Side-chain edits in a minibinder against spermine/spermidine acetyltransferase

The target is a bacterial spermine/spermidine acetyltransferase.

Target sequence: MNDIVQVHHVDASLREAVIALAVQPGQDIFVGTVADSLADVAVCSGSEALALLEKGEVVGYVRIDRTAAALAADALAVDAVALRSFLIDARHQGRGLGTHALGAIAGYVAGRHPDRKRILLTVNVRNEGAIRAYARAGYVDSGTLYHVGSAGPQRVLWSPLPPSNPPETS

Starting binder sequence: VSEELKKQHEETVEEFKKLFGEDALAIYAVGFSGATAFLKKKAKENGTKEQKKLVKKAEKLAKKIAKAEQ

All structures and outcomes described here are predictions from a model, and none has been checked by experiment.

The first edit, F32K, puts a charge in place of an aromatic ring in the binder's third helix. The starting design, our baseline, cannot be placed reliably on the target, so F32 has no assignable partners. The variant scores below it and is dropped. Its placement is also uncertain, leaving no contacts to explain the loss.

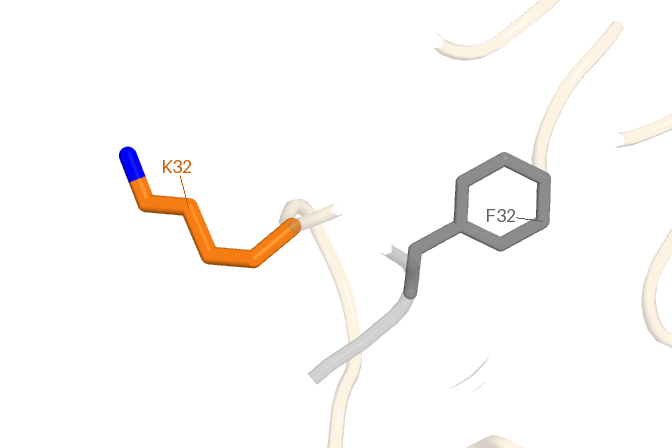
The F32K site, with no target residue near enough to draw; close-ups show the old side chain in gray, the new one in orange and target residues in blue. Dashes in these pictures mark polar contacts in a single prediction; the description keeps to bonds found in a majority of the models.

G31I adds a branched side chain to the binder loop between the second and third helices, where the glycine's contacts are likewise unknown. It ranks worse, and the baseline stands. The binding mode remains unresolved, though the loop may need glycine's small size or backbone freedom.

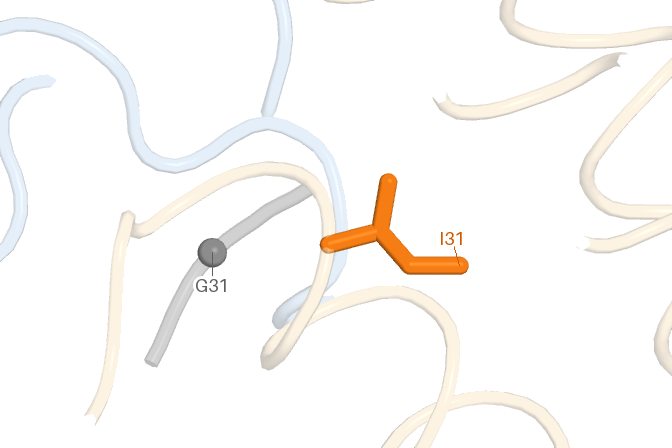
The G31I site, with no target residue within drawing range.

S33K replaces a serine in the binder's third helix, again with no dependable contacts to start from. The result is a predicted gain, and this variant becomes the baseline. The binder now has a defined position, with K33 lying against target D36 and forming a salt bridge to it. A long, positive side chain probably helps anchor the helix at a carboxylate that serine cannot engage well.

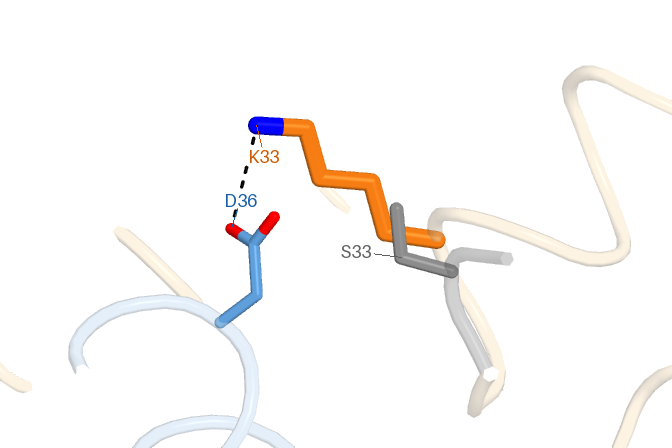
S33K beside target D36.

F32H changes the neighboring binder residue, which in this baseline makes a backbone hydrogen bond with target D40. The variant scores below the baseline and is set aside. It no longer docks convincingly, suggesting that a smaller, more polar ring is a poor substitute for phenylalanine.

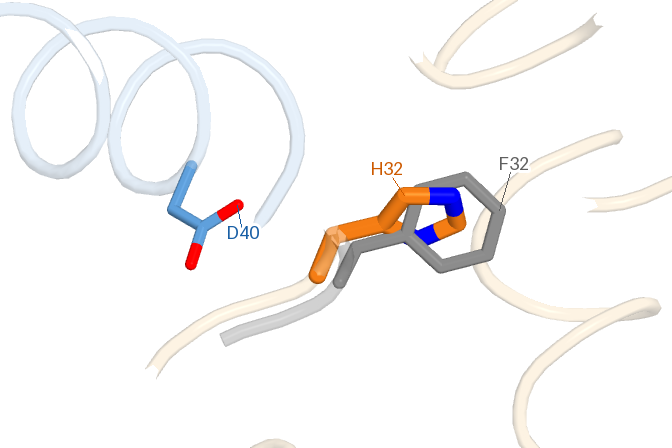
F32H with target D40.

G31L returns to the binder's loop glycine, which just grazes target D40 and R84. The predicted loss is large, so glycine stays. No clear binding mode survives, plausibly because leucine crowds the approach to the target or strains the turn.

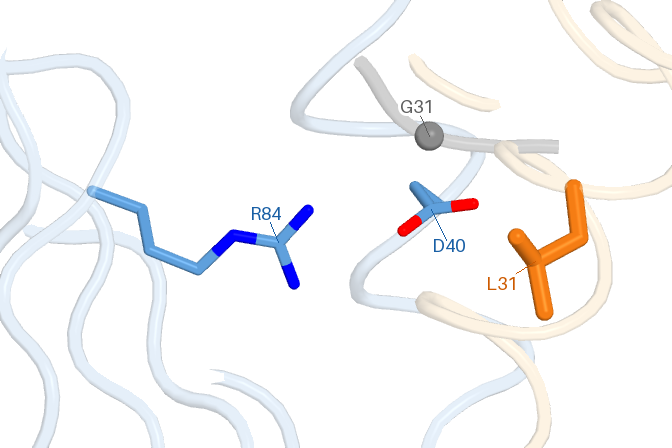
G31L near target D40 and R84.

A29T enlarges an alanine in the binder's second helix that rests against target V148. This variant ranks far better and is carried forward alongside S33K. T29 now packs against Y146 on a target strand, while binder K33 gives up its packing against target D36 but keeps the salt bridge. The somewhat larger side chain may fill this part of the interface better than alanine does.

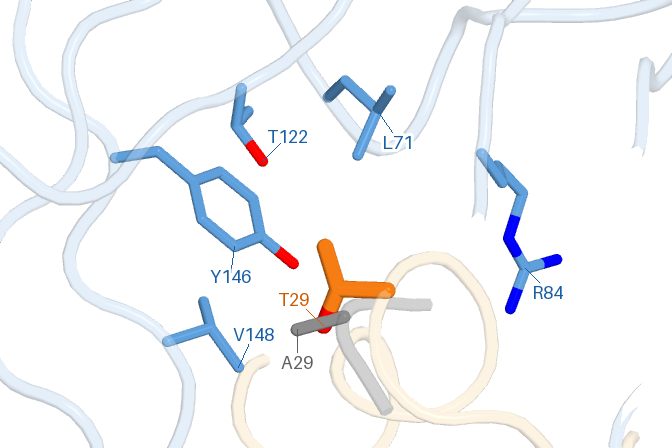
A29T among target L71, R84, T122, Y146 and V148.

H9L alters the binder's first helix, where histidine leans on target V43. It scores far below the baseline and is discarded. The model cannot settle on a placement. Leucine would seem a natural partner for valine, so the histidine probably supplies something beyond hydrophobic contact.

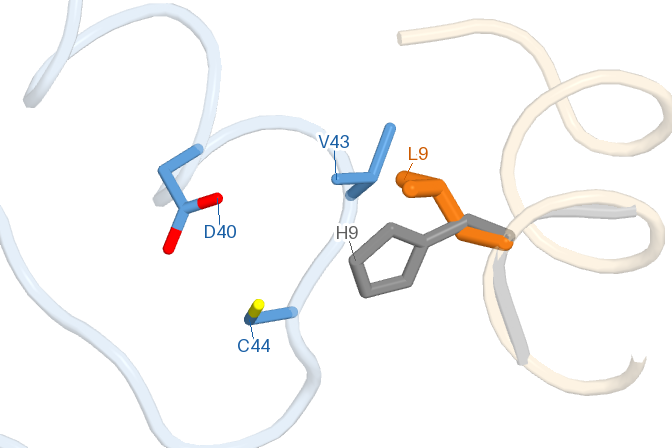
H9L with target D40, V43 and C44.

H9V puts a shorter, branched residue at the same contact with target V43. A large predicted loss follows, and histidine is retained. The new valine still touches target V43, so that contact alone is insufficient. The ring's flat shape or its polar nitrogens may be what counts.

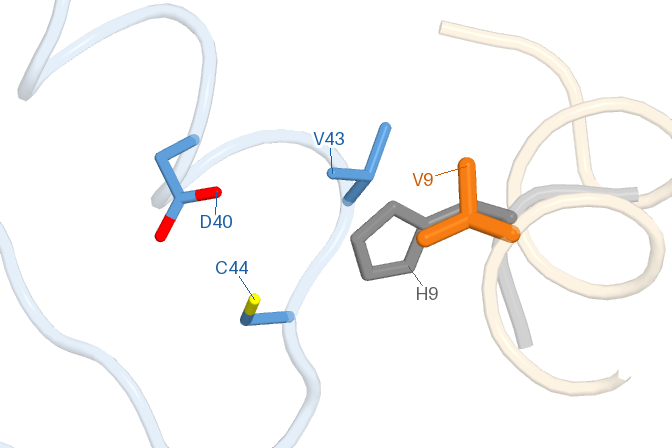
H9V with target D40, V43 and C44.

F38S removes a ring in the binder's third helix that lies over G149 and S150 in a target loop. The ranking hardly moves, and the baseline is kept. Serine makes only glancing contact with target S150, which implies that the ring's packing contributes little overall.

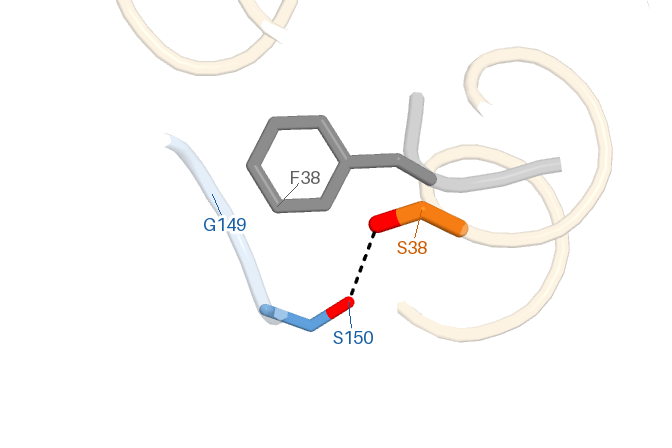
F38S beside target G149 and S150.

T29M swaps the binder threonine at target Y146 for a long, flexible side chain. The variant ranks worse and is not adopted. Methionine reaches target L71, Y146 and V148, but the backbone hydrogen bond between binder L25 and target Y146 disappears. Accommodating its length may shift the helix enough to outweigh the broader packing.

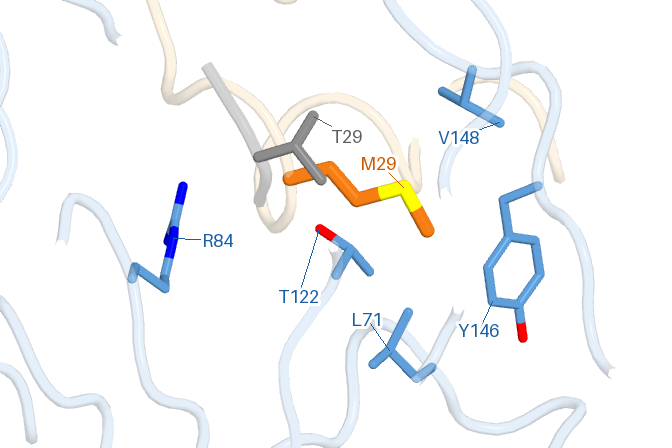
T29M among target L71, R84, T122, Y146 and V148.

I27D introduces an acid into the binder's second helix, at a residue that makes a backbone hydrogen bond with target R84. This is a predicted loss, so isoleucine remains. Rather than pairing with the arginine, the aspartate sits against target G149. Binder Y28 gains packing against target R84, but binder L25 loses its hydrogen bond to target Y146 and its packing against V148, and binder T29 comes off Y146 too. The helix appears to have settled into a less favorable position.

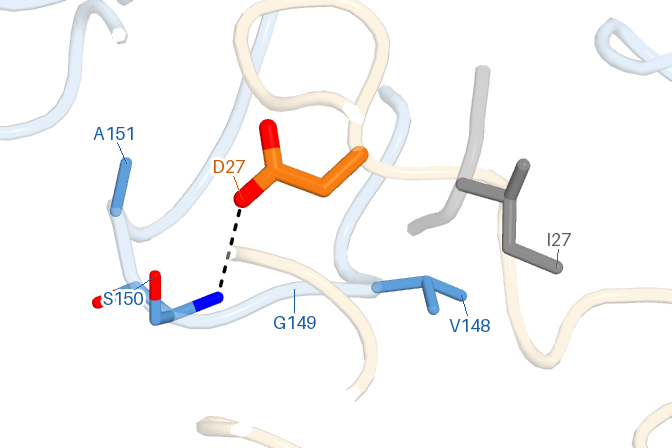
I27D with target V148, G149, S150 and A151.

F32L keeps a hydrophobic side chain at the binder position whose backbone bonds to target D40. It scores below the baseline and is dropped. The hydrogen bond persists, and binder K33 even regains packing against target D36, so the contacts do not account for the loss. Phenylalanine may be supporting the binder's own fold.

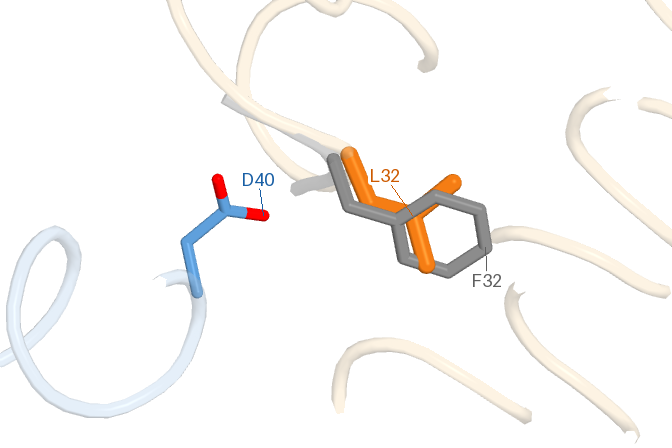
F32L with target D40.

K33S restores the starting serine in place of the binder lysine paired with target D36. The variant ranks far worse, and lysine stays. Serine finds no lasting partner on the target, supporting the idea that the salt bridge remains an anchor with T29 present.

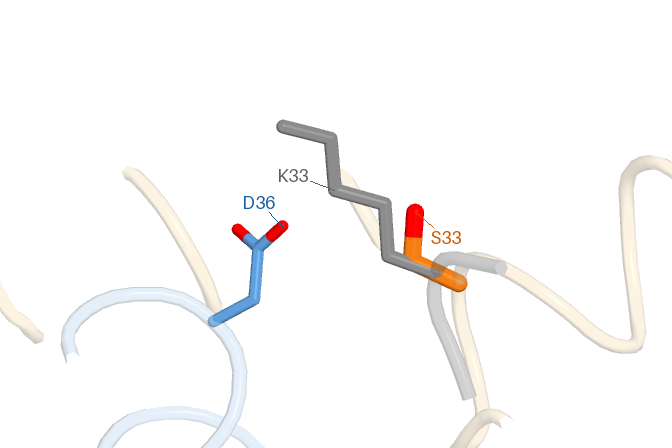
K33S beside target D36.

H9K replaces the binder histidine at target V43 with a flexible, positive side chain. The predicted loss is large, leaving the baseline unchanged. The complex becomes poorly defined. Although target D40 is nearby, a positive charge apparently cannot stand in for the ring.

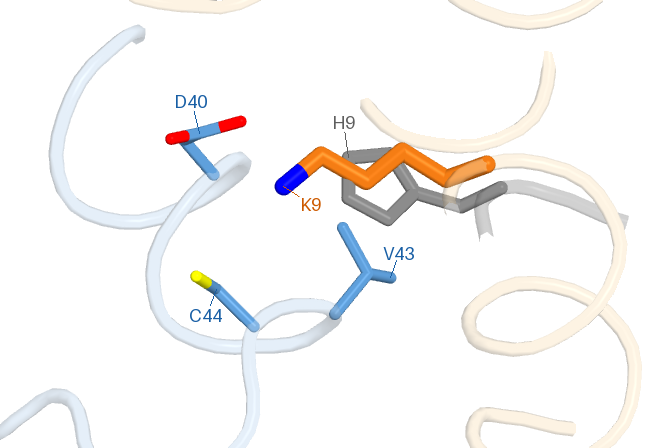
H9K with target D40, V43 and C44.

F38Y adds a hydroxyl to the binder ring covering target G149 and S150. It scores about level with the baseline and is not taken forward. Tyrosine covers the same residues. Taken with the serine result, this suggests a tolerant position.

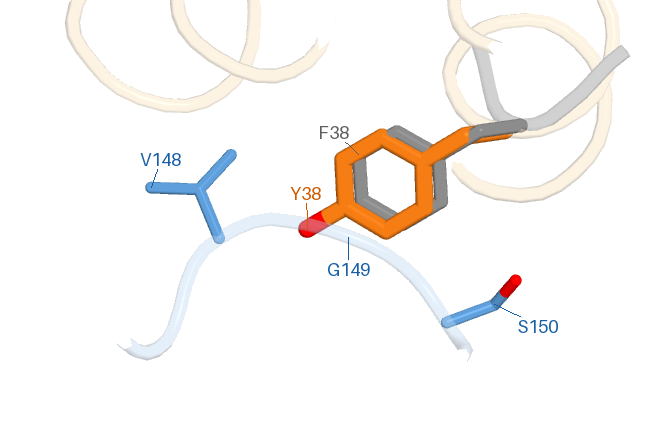
F38Y with target V148, G149 and S150.

E69A trims a glutamate in the binder's fourth helix that contacts target A39 and A42 and makes both a salt bridge and a backbone hydrogen bond with target R15. The variant ranks better and becomes the baseline. Alanine keeps the hydrogen bond and the A39 contact while losing the salt bridge and the A42 contact. Those losses do not explain a gain. Perhaps a compact, helix-favoring residue fits more easily, and the ion pair did little to repay the cost of stripping water from glutamate.

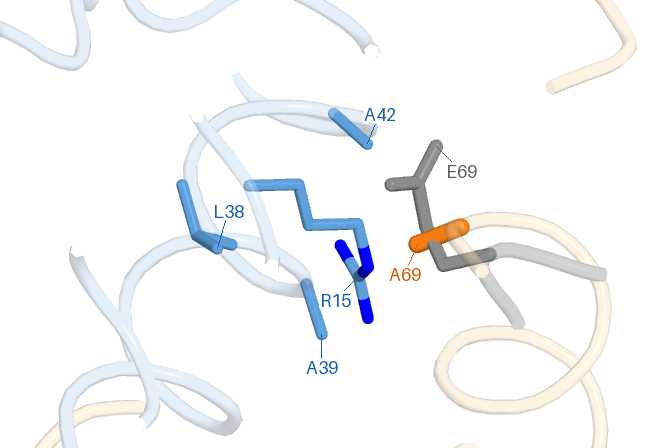
E69A among target R15, L38, A39 and A42.

On this baseline, T29L places leucine where the binder's threonine meets target Y146. There is no appreciable change in rank, so threonine is kept. Leucine contacts target V148 and Q154 instead, and binder Y28 gains packing against target R84. Neither the hydroxyl nor direct packing on Y146 seems essential at this position when other contacts can compensate.

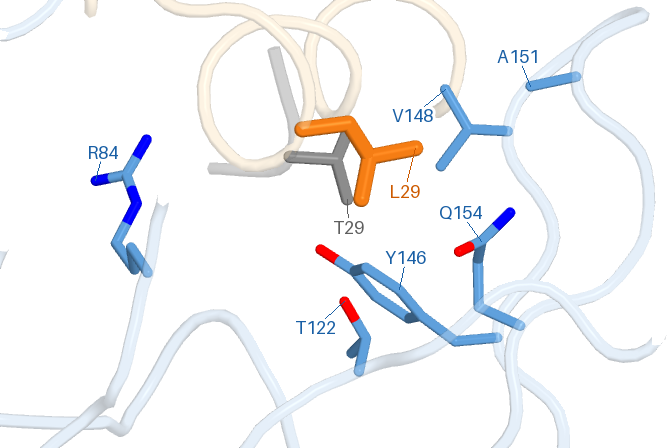
T29L among target R84, T122, Y146, V148, A151 and Q154.

H9V is now tried with E69A present, again replacing the binder histidine against target V43. It scores far below the baseline and is rejected. Valine preserves that contact, binder L5 joins it on target V43, and binder T29 gains a backbone hydrogen bond with target R84. The added contacts leave the loss unexplained, which again suggests something particular to histidine.

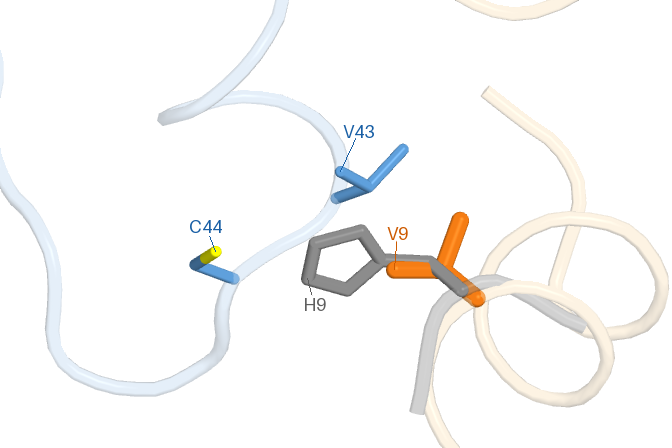
H9V with target V43 and C44.

G31Y puts a large aromatic residue at the binder glycine that skims target D40 and R84. It ranks far worse, and glycine is retained. The binder loses its well-defined placement. As with isoleucine and leucine, the likely trouble is too much bulk or too little backbone freedom in the loop.

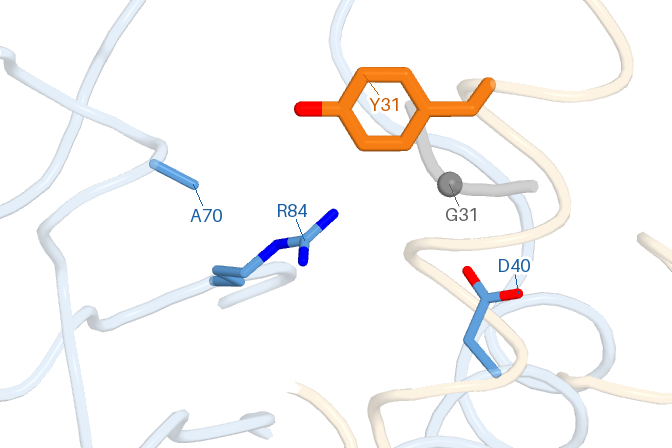
G31Y near target D40, A70 and R84.

The best design overall is A29T/S33K/E69A, which ranks far better than the start and has a confidently predicted interface.

Final binder sequence: VSEELKKQHEETVEEFKKLFGEDALAIYTVGFKGATAFLKKKAKENGTKEQKKLVKKAEKLAKKIAKAAQ

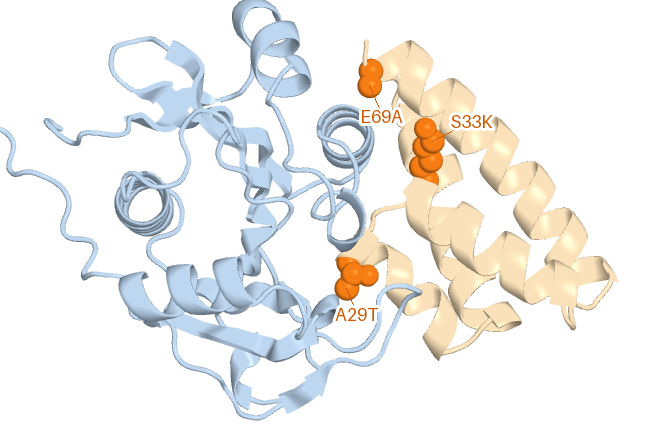
The whole final complex, with the target in pale blue, the binder in pale orange and side chains that differ from the start as orange spheres.

Against this target, the predictions favor a long, positive side chain at binder position 33 to pair with target D36, and a medium-sized one at position 29 to meet the target surface around Y146 and V148. Threonine serves there, leucine does about as well, and alanine and methionine do less well. They also favor histidine at binder position 9 against target V43, glycine at 31, and phenylalanine at 32, whose backbone bonds to target D40. At binder position 69, alanine is preferred to glutamate and preserves the backbone bond to target R15.

The rest of the modelled interface includes backbone hydrogen bonds from binder I27 and Y28 to target R84, with binder L25 against target V148 and binder Y28 against target A70. Binder V1, K6 and I65 sit along the target helix bearing A39, A42 and V43. Of these supporting residues only I27 is varied, so the preferences of the others remain open. Binder position 38 accepts serine or tyrosine with little change.

The predictions argue against bulk at binder position 31, aspartate at 27, serine at 33, and every replacement tried for H9 or F32. Extra contacts alone are a poor guide, since several variants add them and still rank worse, while E69A gives up a salt bridge for a predicted gain.